Interviewer: The target is the PTS system N-acetylmuramic acid-specific EIIBC component from Enterobacteriaceae, possibly just one domain of it, and the binder is an 80-residue minibinder.
Target sequence: MEKTAALASHILQGIGGEKNIQRLENCMTRVRVEVHDDDQLDIAHLKQLPGVSGYVKQGQQHQLIVGPEKRRRSLMPCAH
Starting binder sequence: MSAMEEFLRLAERYVREGRDPNAFFREAIQRPRLIRLAVERVVDHVIRNDEFLERRGRFPSEAEAKRIFAEVVRDWRAAQ

Predicted complex (target, then binder):
Amino acid sequence: MEKTAALASHILQGIGGEKNIQRLENCMTRVRVEVHDDDQLDIAHLKQLPGVSGYVKQGQQHQLIVGPEKRRRSLMPCAH
Amino acid sequence: MSAMEEFLRLAERYVREGRDPNAFFREAIQRPRLIRLAVERVVDHVIRNDEFLERRGRFPSEAEAKRIFAEVVRDWRAAQ
Repeated sequence: MEKTAALASHILQGIGGEKNIQRLENCMTRVRVEVHDDDQLDIAHLKQLPGVSGYVKQGQQHQLIVGPEKRRRSLMPCAH
Repeated sequence: MSAMEEFLRLAERYVREGRDPNAFFREAIQRPRLIRLAVERVVDHVIRNDEFLERRGRFPSEAEAKRIFAEVVRDWRAAQ
């Protein structure tokens, strides 16, 4: 609970804050976000967050893979 | 009505209607009052899906994902 709230706060900061969010969804273990201004993203910070095991960009969508590094064994993207 | 109550009622509607949890988050962030809550709560949902993956060794089916979301929404409500 406390760690989830802290992770969410750090994710929000790393994607440029709530004003920068254009779209939000999830797909399984991924948080998928589109932003207004890509320059406000701190990708290096996001990738270092405890609980974030990966980062992928597909088109306009930034995807944070949540979970321990070991479970990254399947980086299967969600079907379109 | 508070932002949290608005967020919960929208989530509960998606649960009752059996709708896609991804669509819920996409709709929630279109309401500026709900954006911070949506980011905070999408992390809860993704973590619950990750716990399923750890336990079962596979991603949840569509029906299972909806049940997980319903459980998550119930937990959000109970915490209020």
How does the starting design sit?

Designer: Mostly through two helices. On the binder's helix 2, F25 and I29 lie against the target's L24, R26 forms a salt bridge with E25, and the N22 side chain hydrogen-bonds to the backbone of N26. Helix 3 does most of the work. I35 sits by E18, V39 by L12, and V43 among T4, L7 and A8. V42 touches L24, N26 and V31, while V46 covers N26, T29 and V66. Further along, N49 meets M28, and D50 and E54 pair with the positive R71. In the loop beyond, F59 and P60 cover M28.

Interviewer: How far can we trust this?

Designer: Every structure and every binding outcome we discuss is a computer prediction; none of it has been measured.

Interviewer: Take the mutant with I35F, E40N and E54H, all on helix 3. Is it predicted to lose or gain affinity relative to the working design?

Designer: It is predicted to lose affinity, so the starting design stays the working design. F35 keeps E18 and adds the target's I21, but N40 has little left of E40's contact with A8, and H54 loses E54's salt bridge with R71. That lost charge pairing may contribute, though three mutations together can't be separated.

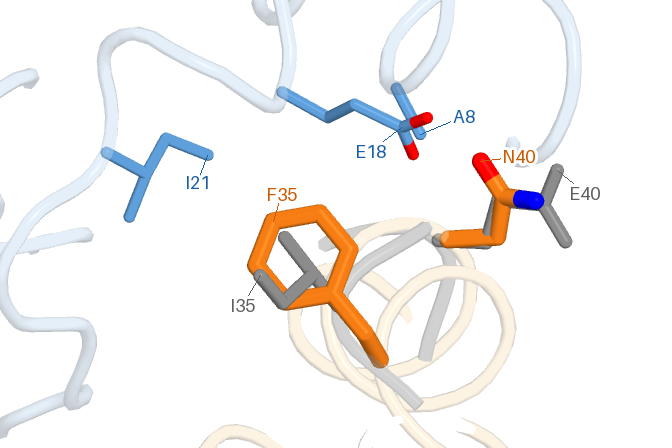
Close-up of I35F and E40N near the target's A8, E18 and I21, with old side chains in gray, new ones in orange and target residues in blue. Dashes in these pictures mark polar contacts in a single prediction; the text goes by what most predictions agree on, which may be fewer bonds.

Interviewer: Next, V43T with V46Q. Do they make this a better binder?

Designer: No, a much worse one by prediction, and the working design is unchanged. V43 touches T4, L7 and A8, and V46 touches N26, T29 and V66. The mutant has no reliable modelled placement, so its new contacts can't be read. Both mutations put polar groups where valines sat, which probably suits these largely nonpolar surroundings poorly.

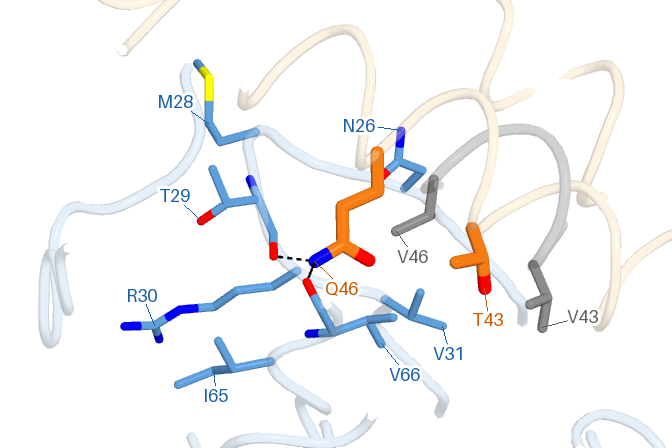
Close-up of V43T and V46Q with the target's N26, T29, V31 and V66.

Interviewer: V39 faces the target's L12. Does V39Y compromise binding?

Designer: Yes, binding is predicted to be badly compromised, and V39 stays. Again the model can't place the mutant dependably, so there are no new contacts to compare. Tyrosine is much larger than valine and brings a hydroxyl, so a poor fit beside L12 is a reasonable inference, but no more than that.

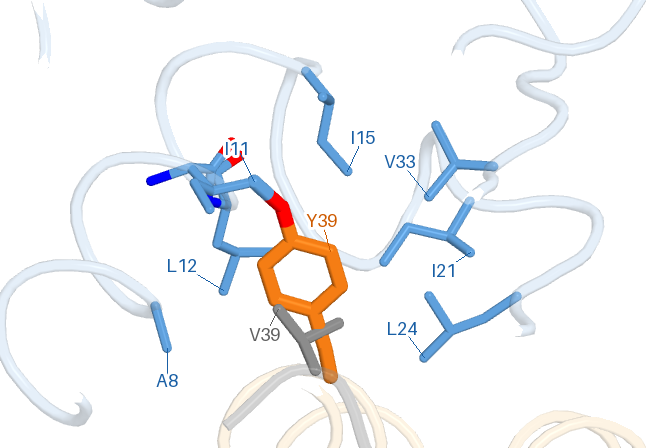
Close-up of V39Y with the target's A8, I11, L12 and I21.

Interviewer: Same position, V39M. What does that do to affinity for the target?

Designer: It is predicted to leave it about unchanged, so the working design keeps its valine. M39 still touches L12 and adds I11 and I21. Methionine is nonpolar, like valine, which may be why it is tolerated, yet the extra contacts bring no predicted gain.

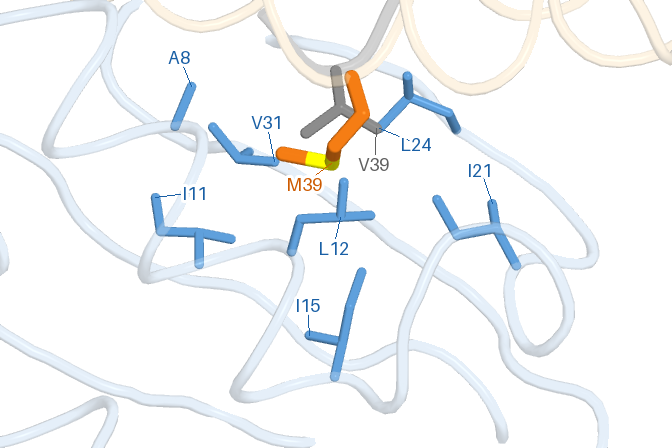
Close-up of V39M with the target's I11, L12 and I21.

Interviewer: Over to helix 2, where I29 lies against L24. Is I29N expected to increase affinity?

Designer: No; a large decrease is expected, and I29 remains. N29 still reaches L24 and even adds R23, so contact itself isn't missing. What changes is the character of the side chain: a polar amide replaces a greasy one against a leucine, and that is the likely problem. Elsewhere, the binder's H45 loses its hydrogen bond to N26.

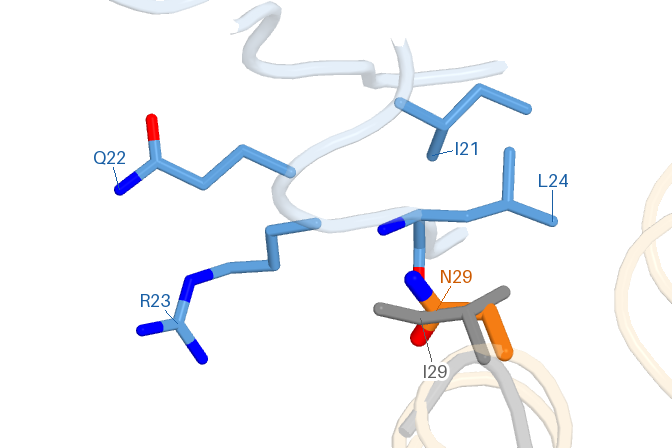
Close-up of I29N with the target's I21, R23 and L24.

Interviewer: Back on helix 3, V39R comes together with I47L. Does this mutant lose or gain affinity against the working design?

Designer: It is predicted to lose a great deal, so neither mutation is kept. In the working design V39 touches L12 and I47 touches T4; the mutant has no dependable pose to set against that. A positive charge facing L12 is a plausible culprit, but I47L came with it, so the blame can't be assigned.

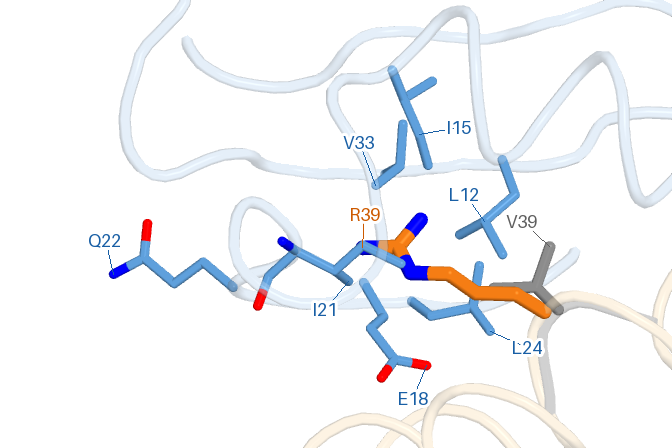
Close-up of V39R, laid onto the earlier design's pose, with the target's L12, E18, I21 and L24.

Interviewer: R26 pairs with the target's E25. Does R26F make a better binder?

Designer: No, a worse one, according to the prediction, and R26 stays. The arginine has a salt bridge with E25 and a backbone-to-backbone hydrogen bond with L24. F26 shows neither and rests against R23 instead. Phenylalanine can't replace the lost charge, which may account for the drop in this setting.

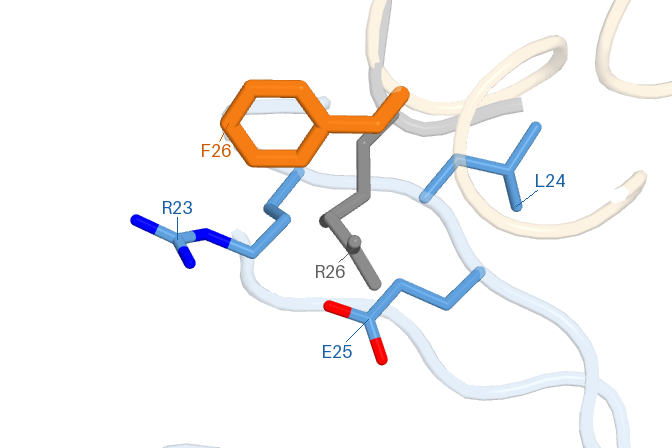
Close-up of R26F with the target's R23, L24 and E25.

Interviewer: V42 sits among L24, N26 and V31. Does V42A compromise binding?

Designer: It doesn't; it is predicted to strengthen it, and A42 enters the working design. The smaller side chain keeps L24 but gives up V31, while the binder's backbone at 42 now hydrogen-bonds to N26. Nearby, V46 picks up V31. Perhaps the smaller residue lets its neighbors settle better, though the contacts only hint at that.

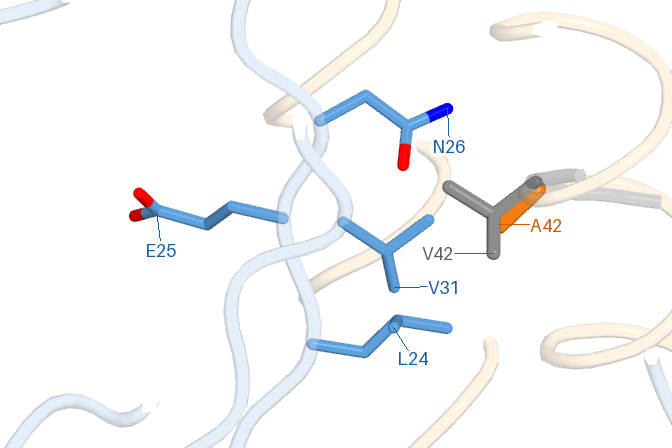
Close-up of V42A with the target's L24, N26 and V31.

Interviewer: From that design, E40I, A42L and V46L come together. What do they do to affinity?

Designer: They are predicted to lower it, so A42, E40 and V46 all stay. L42 reaches L24, E25, N26 and V31, and L46 adds R30, while I40 keeps A8. But F25 loses L24, N22 loses its contact with E25, and H45 loses its hydrogen bond to N26. The added bulk may displace those neighbors; which mutation is responsible isn't resolved.

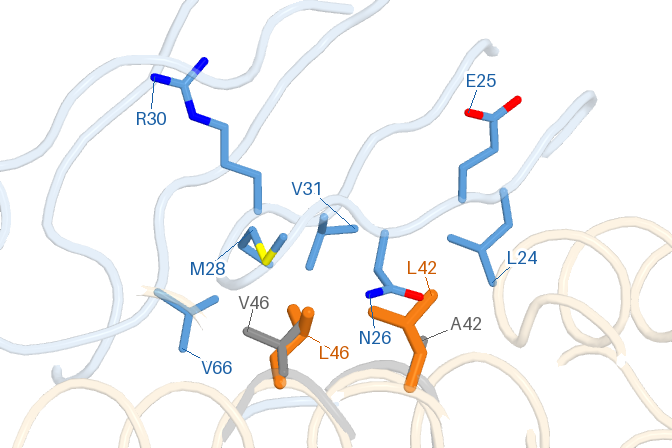
Close-up of A42L and V46L with the target's L24, N26, V31 and V66.

Interviewer: Now I29A, A38H and E54N. Is this mutant expected to bind with higher affinity?

Designer: No; a large decrease is expected, and the working design stands. A29 keeps L24 but loses R23, H38 gains L24, and N54 trades the salt bridge with R71 for a hydrogen bond. N22 also loses its hydrogen bond to N26's backbone. Less greasy surface at 29 and a weaker partner for R71 could both matter, but the three mutations are inseparable here.

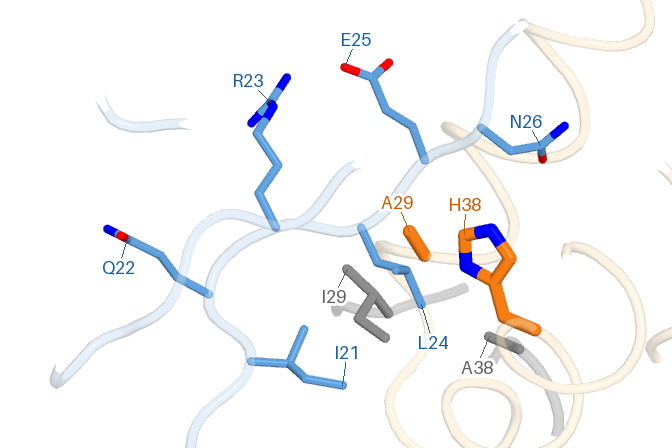
Close-up of I29A and A38H with the target's R23, L24 and N26.

Interviewer: N22G, V46F and L53F next. Does this mutant gain or lose affinity relative to the working design?

Designer: A large loss is predicted, so none of the three is carried forward. N22 hydrogen-bonds to N26's backbone, V46 fills in around N26, T29, V31 and V66, and L53 lies on R71. The model gives no position for the mutant worth reading. Glycine has no side chain to make N22's bond, which is one possible cause among several.

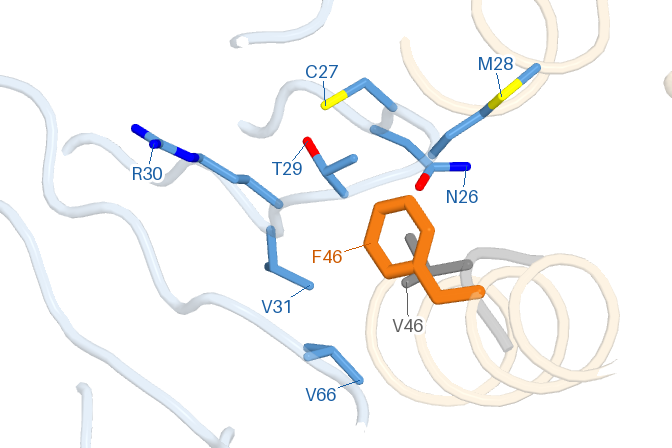
Close-up of V46F with the target's N26, T29, V31 and V66.

Interviewer: R36 touches L12. Does R36M make the binder better?

Designer: No, the prediction is a worse one, and R36 stays. M36 still touches L12. E40 gains A5, while I47 loses T4. Those shifts don't clearly explain the result. Methionine lacks arginine's positive charge, and with the acidic E18 nearby that may count, but it's only an inference.

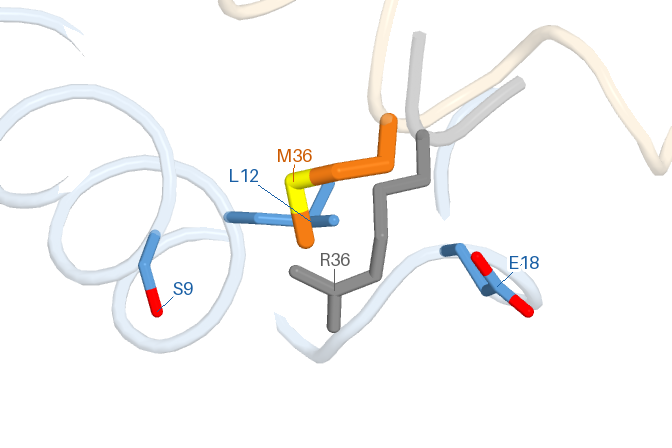
Close-up of R36M with the target's L12 and E18.

Interviewer: D44E with V46A. Do they compromise binding?

Designer: No, they are predicted to improve it, and both join the working design. E44 keeps D44's contact with T4 and its negative charge. A46 holds on to T29 and V66 but lets go of N26 and V31, while F25 and A42 now touch N26. A smaller residue at 46 may ease the fit, but the pair was changed together, so neither gets sole credit.

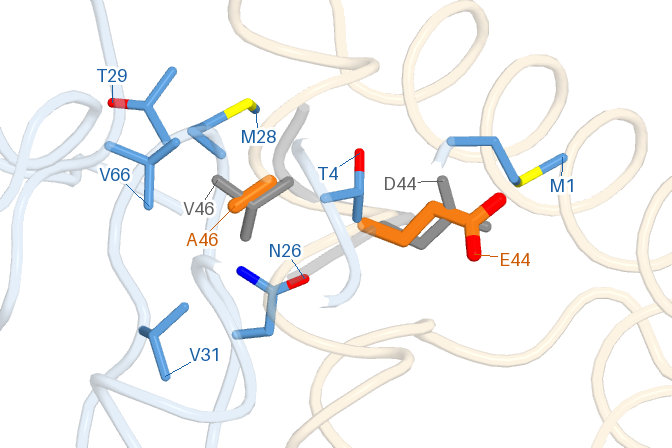
Close-up of D44E and V46A with the target's T4, T29, V31 and V66.

Interviewer: E40D keeps the charge beside A8. What does it do to affinity?

Designer: It is predicted to lower it, so E40 remains. D40 still touches A8, but V39 loses L12 and V43 loses I11. Aspartate is shorter than glutamate, so length appears to matter here as well as charge.

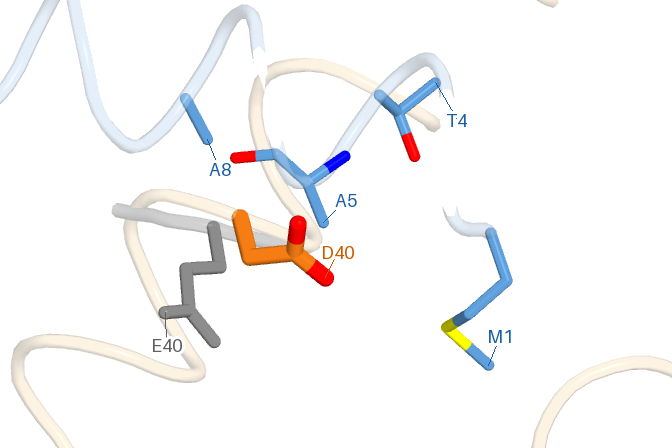
Close-up of E40D with the target's T4, A5 and A8.

Interviewer: R41M, A42V and H45Y together. Is an increase in affinity expected?

Designer: Yes, an increase is expected, and all three enter the working design. V42 keeps L24 and N26 and regains V31. Y45 gives up H45's hydrogen bond to N26 but still lies against that residue. Position 41 has no steady contact with the target before or after. More nonpolar and aromatic surface near N26 may help, though the gain belongs to the set. Valine now returns at 42 in a design with alanine at 46, so the best choice there may depend on its neighbor.

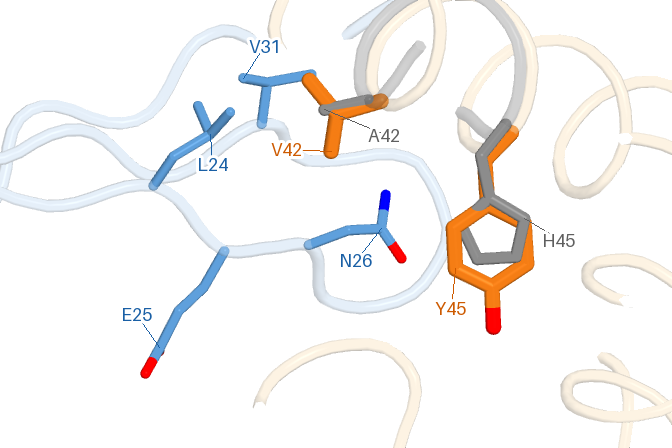
Close-up of A42V and H45Y with the target's L24, N26 and V31.

Interviewer: R26F returns, this time with F59L. Does the mutant lose or gain affinity against the working design?

Designer: Neither, by prediction, so the working design is unchanged. F26 again loses the salt bridge with E25 and keeps R23; L59 keeps M28 but loses L75. In this design R26 also sits close to the like-charged R23, so removing it may relieve some repulsion and offset the lost pairing. That would fit the earlier drop too, but F59L clouds the comparison.

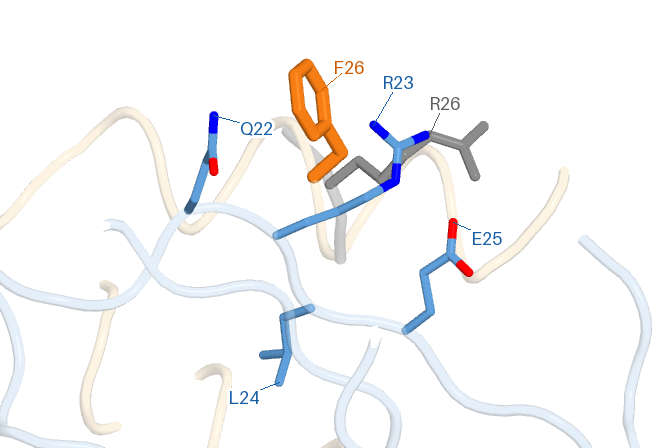
Close-up of R26F with the target's R23, L24 and E25.

Interviewer: I29M, I35A and P60Q. A better binder?

Designer: No, a far worse one is predicted, and all three are left out. M29 swaps R23 for I21 while keeping L24. A35 keeps E18 but loses I21, and Q60 has only a trace of P60's contact with M28. N49 also moves off M28 to hydrogen-bond with N26. Less nonpolar cover at 35 and 60 is a likely factor, without saying which mutation costs most.

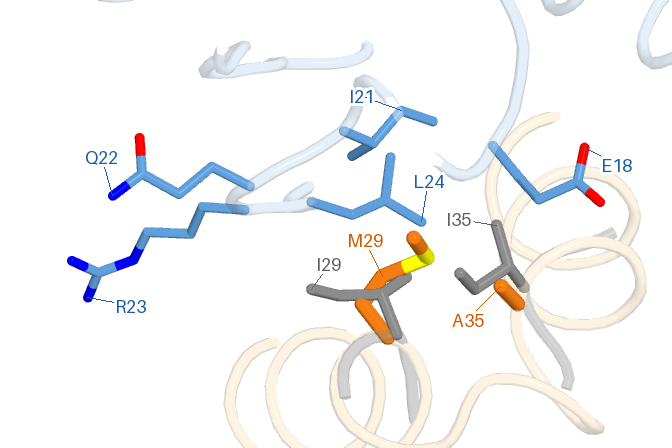
Close-up of I29M and I35A with the target's E18, I21, R23 and L24.

Interviewer: And V42L, E54K and P60I. Do they compromise binding?

Designer: Yes, binding is predicted to be severely compromised, and the working design stands. L42 adds E25 to V42's contacts, and I60 keeps M28. K54, however, puts a positive charge against the positive R71 where E54 had a salt bridge, a likely source of repulsion. I35 also loses I21, and F59 loses M28. The individual shares remain unknown.

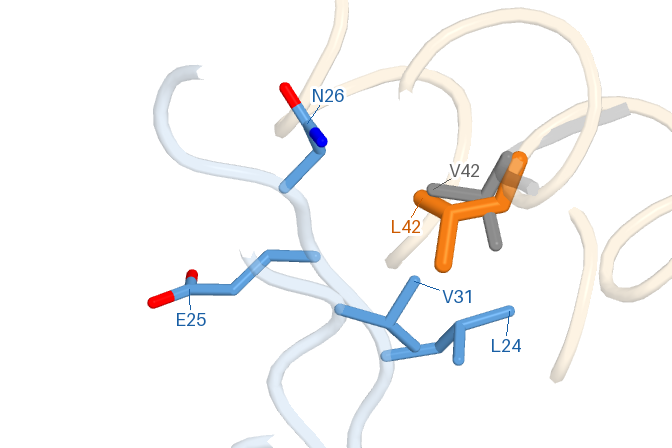
Close-up of V42L with the target's L24, E25, N26 and V31.

Interviewer: Which design is the best overall, then?

Designer: The one that came out of R41M, A42V and H45Y. Against the starting design it carries R41M, D44E, H45Y and V46A; position 42 went to alanine and came back to valine. It is predicted to bind far more strongly than the start, and its modelled interface is confident.
Final binder sequence: MSAMEEFLRLAERYVREGRDPNAFFREAIQRPRLIRLAVEMVVEYAIRNDEFLERRGRFPSEAEAKRIFAEVVRDWRAAQ

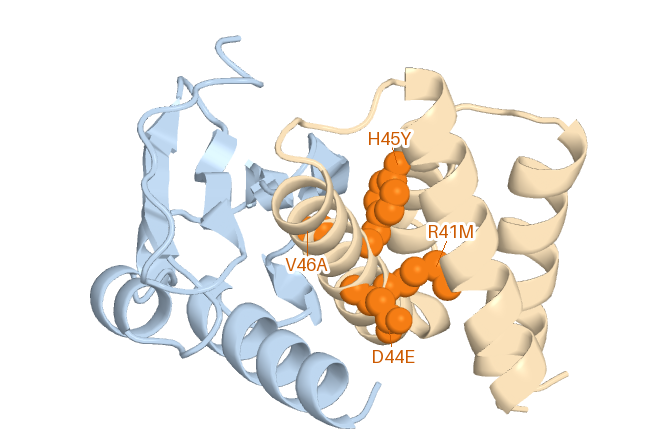
The whole final complex, with the target in pale blue, the binder in pale orange and the side chains that differ from the start as orange spheres.

Interviewer: So what does this target want from a binder?

Designer: The predictions favor a helix 3 with a nonpolar face. At 39, valine or methionine serves about equally; tyrosine fares far worse, as does arginine, though that came with I47L. V43 fits among T4, L7 and A8, and its one replacement, threonine, failed alongside V46Q. At 46, small looks best: alanine arrived in a gain, while glutamine, leucine and phenylalanine all came in losing sets. At 42, valine and alanine each appear in gains, and leucine only in losses.

Interviewer: And the charged and helix 2 positions?

Designer: Keep a glutamate at 40, since even aspartate is predicted to cost affinity. Keep an acid at 54 facing R71; histidine, asparagine and lysine all sat in losing mutants, though never alone. Keep R36 near L12 and E18. On helix 2, keep isoleucine at 29 against L24: asparagine alone is strongly disfavored, and alanine and methionine fell in losing sets. R26 is less clear-cut, because phenylalanine hurts in one setting and is neutral in another. In the loop, the predictions favor keeping P60 over M28, while F59 may tolerate leucine. Above all, avoid polar swaps on the greasy face and positive charge beside R71, and don't assume that a bigger side chain with more contacts will raise predicted affinity.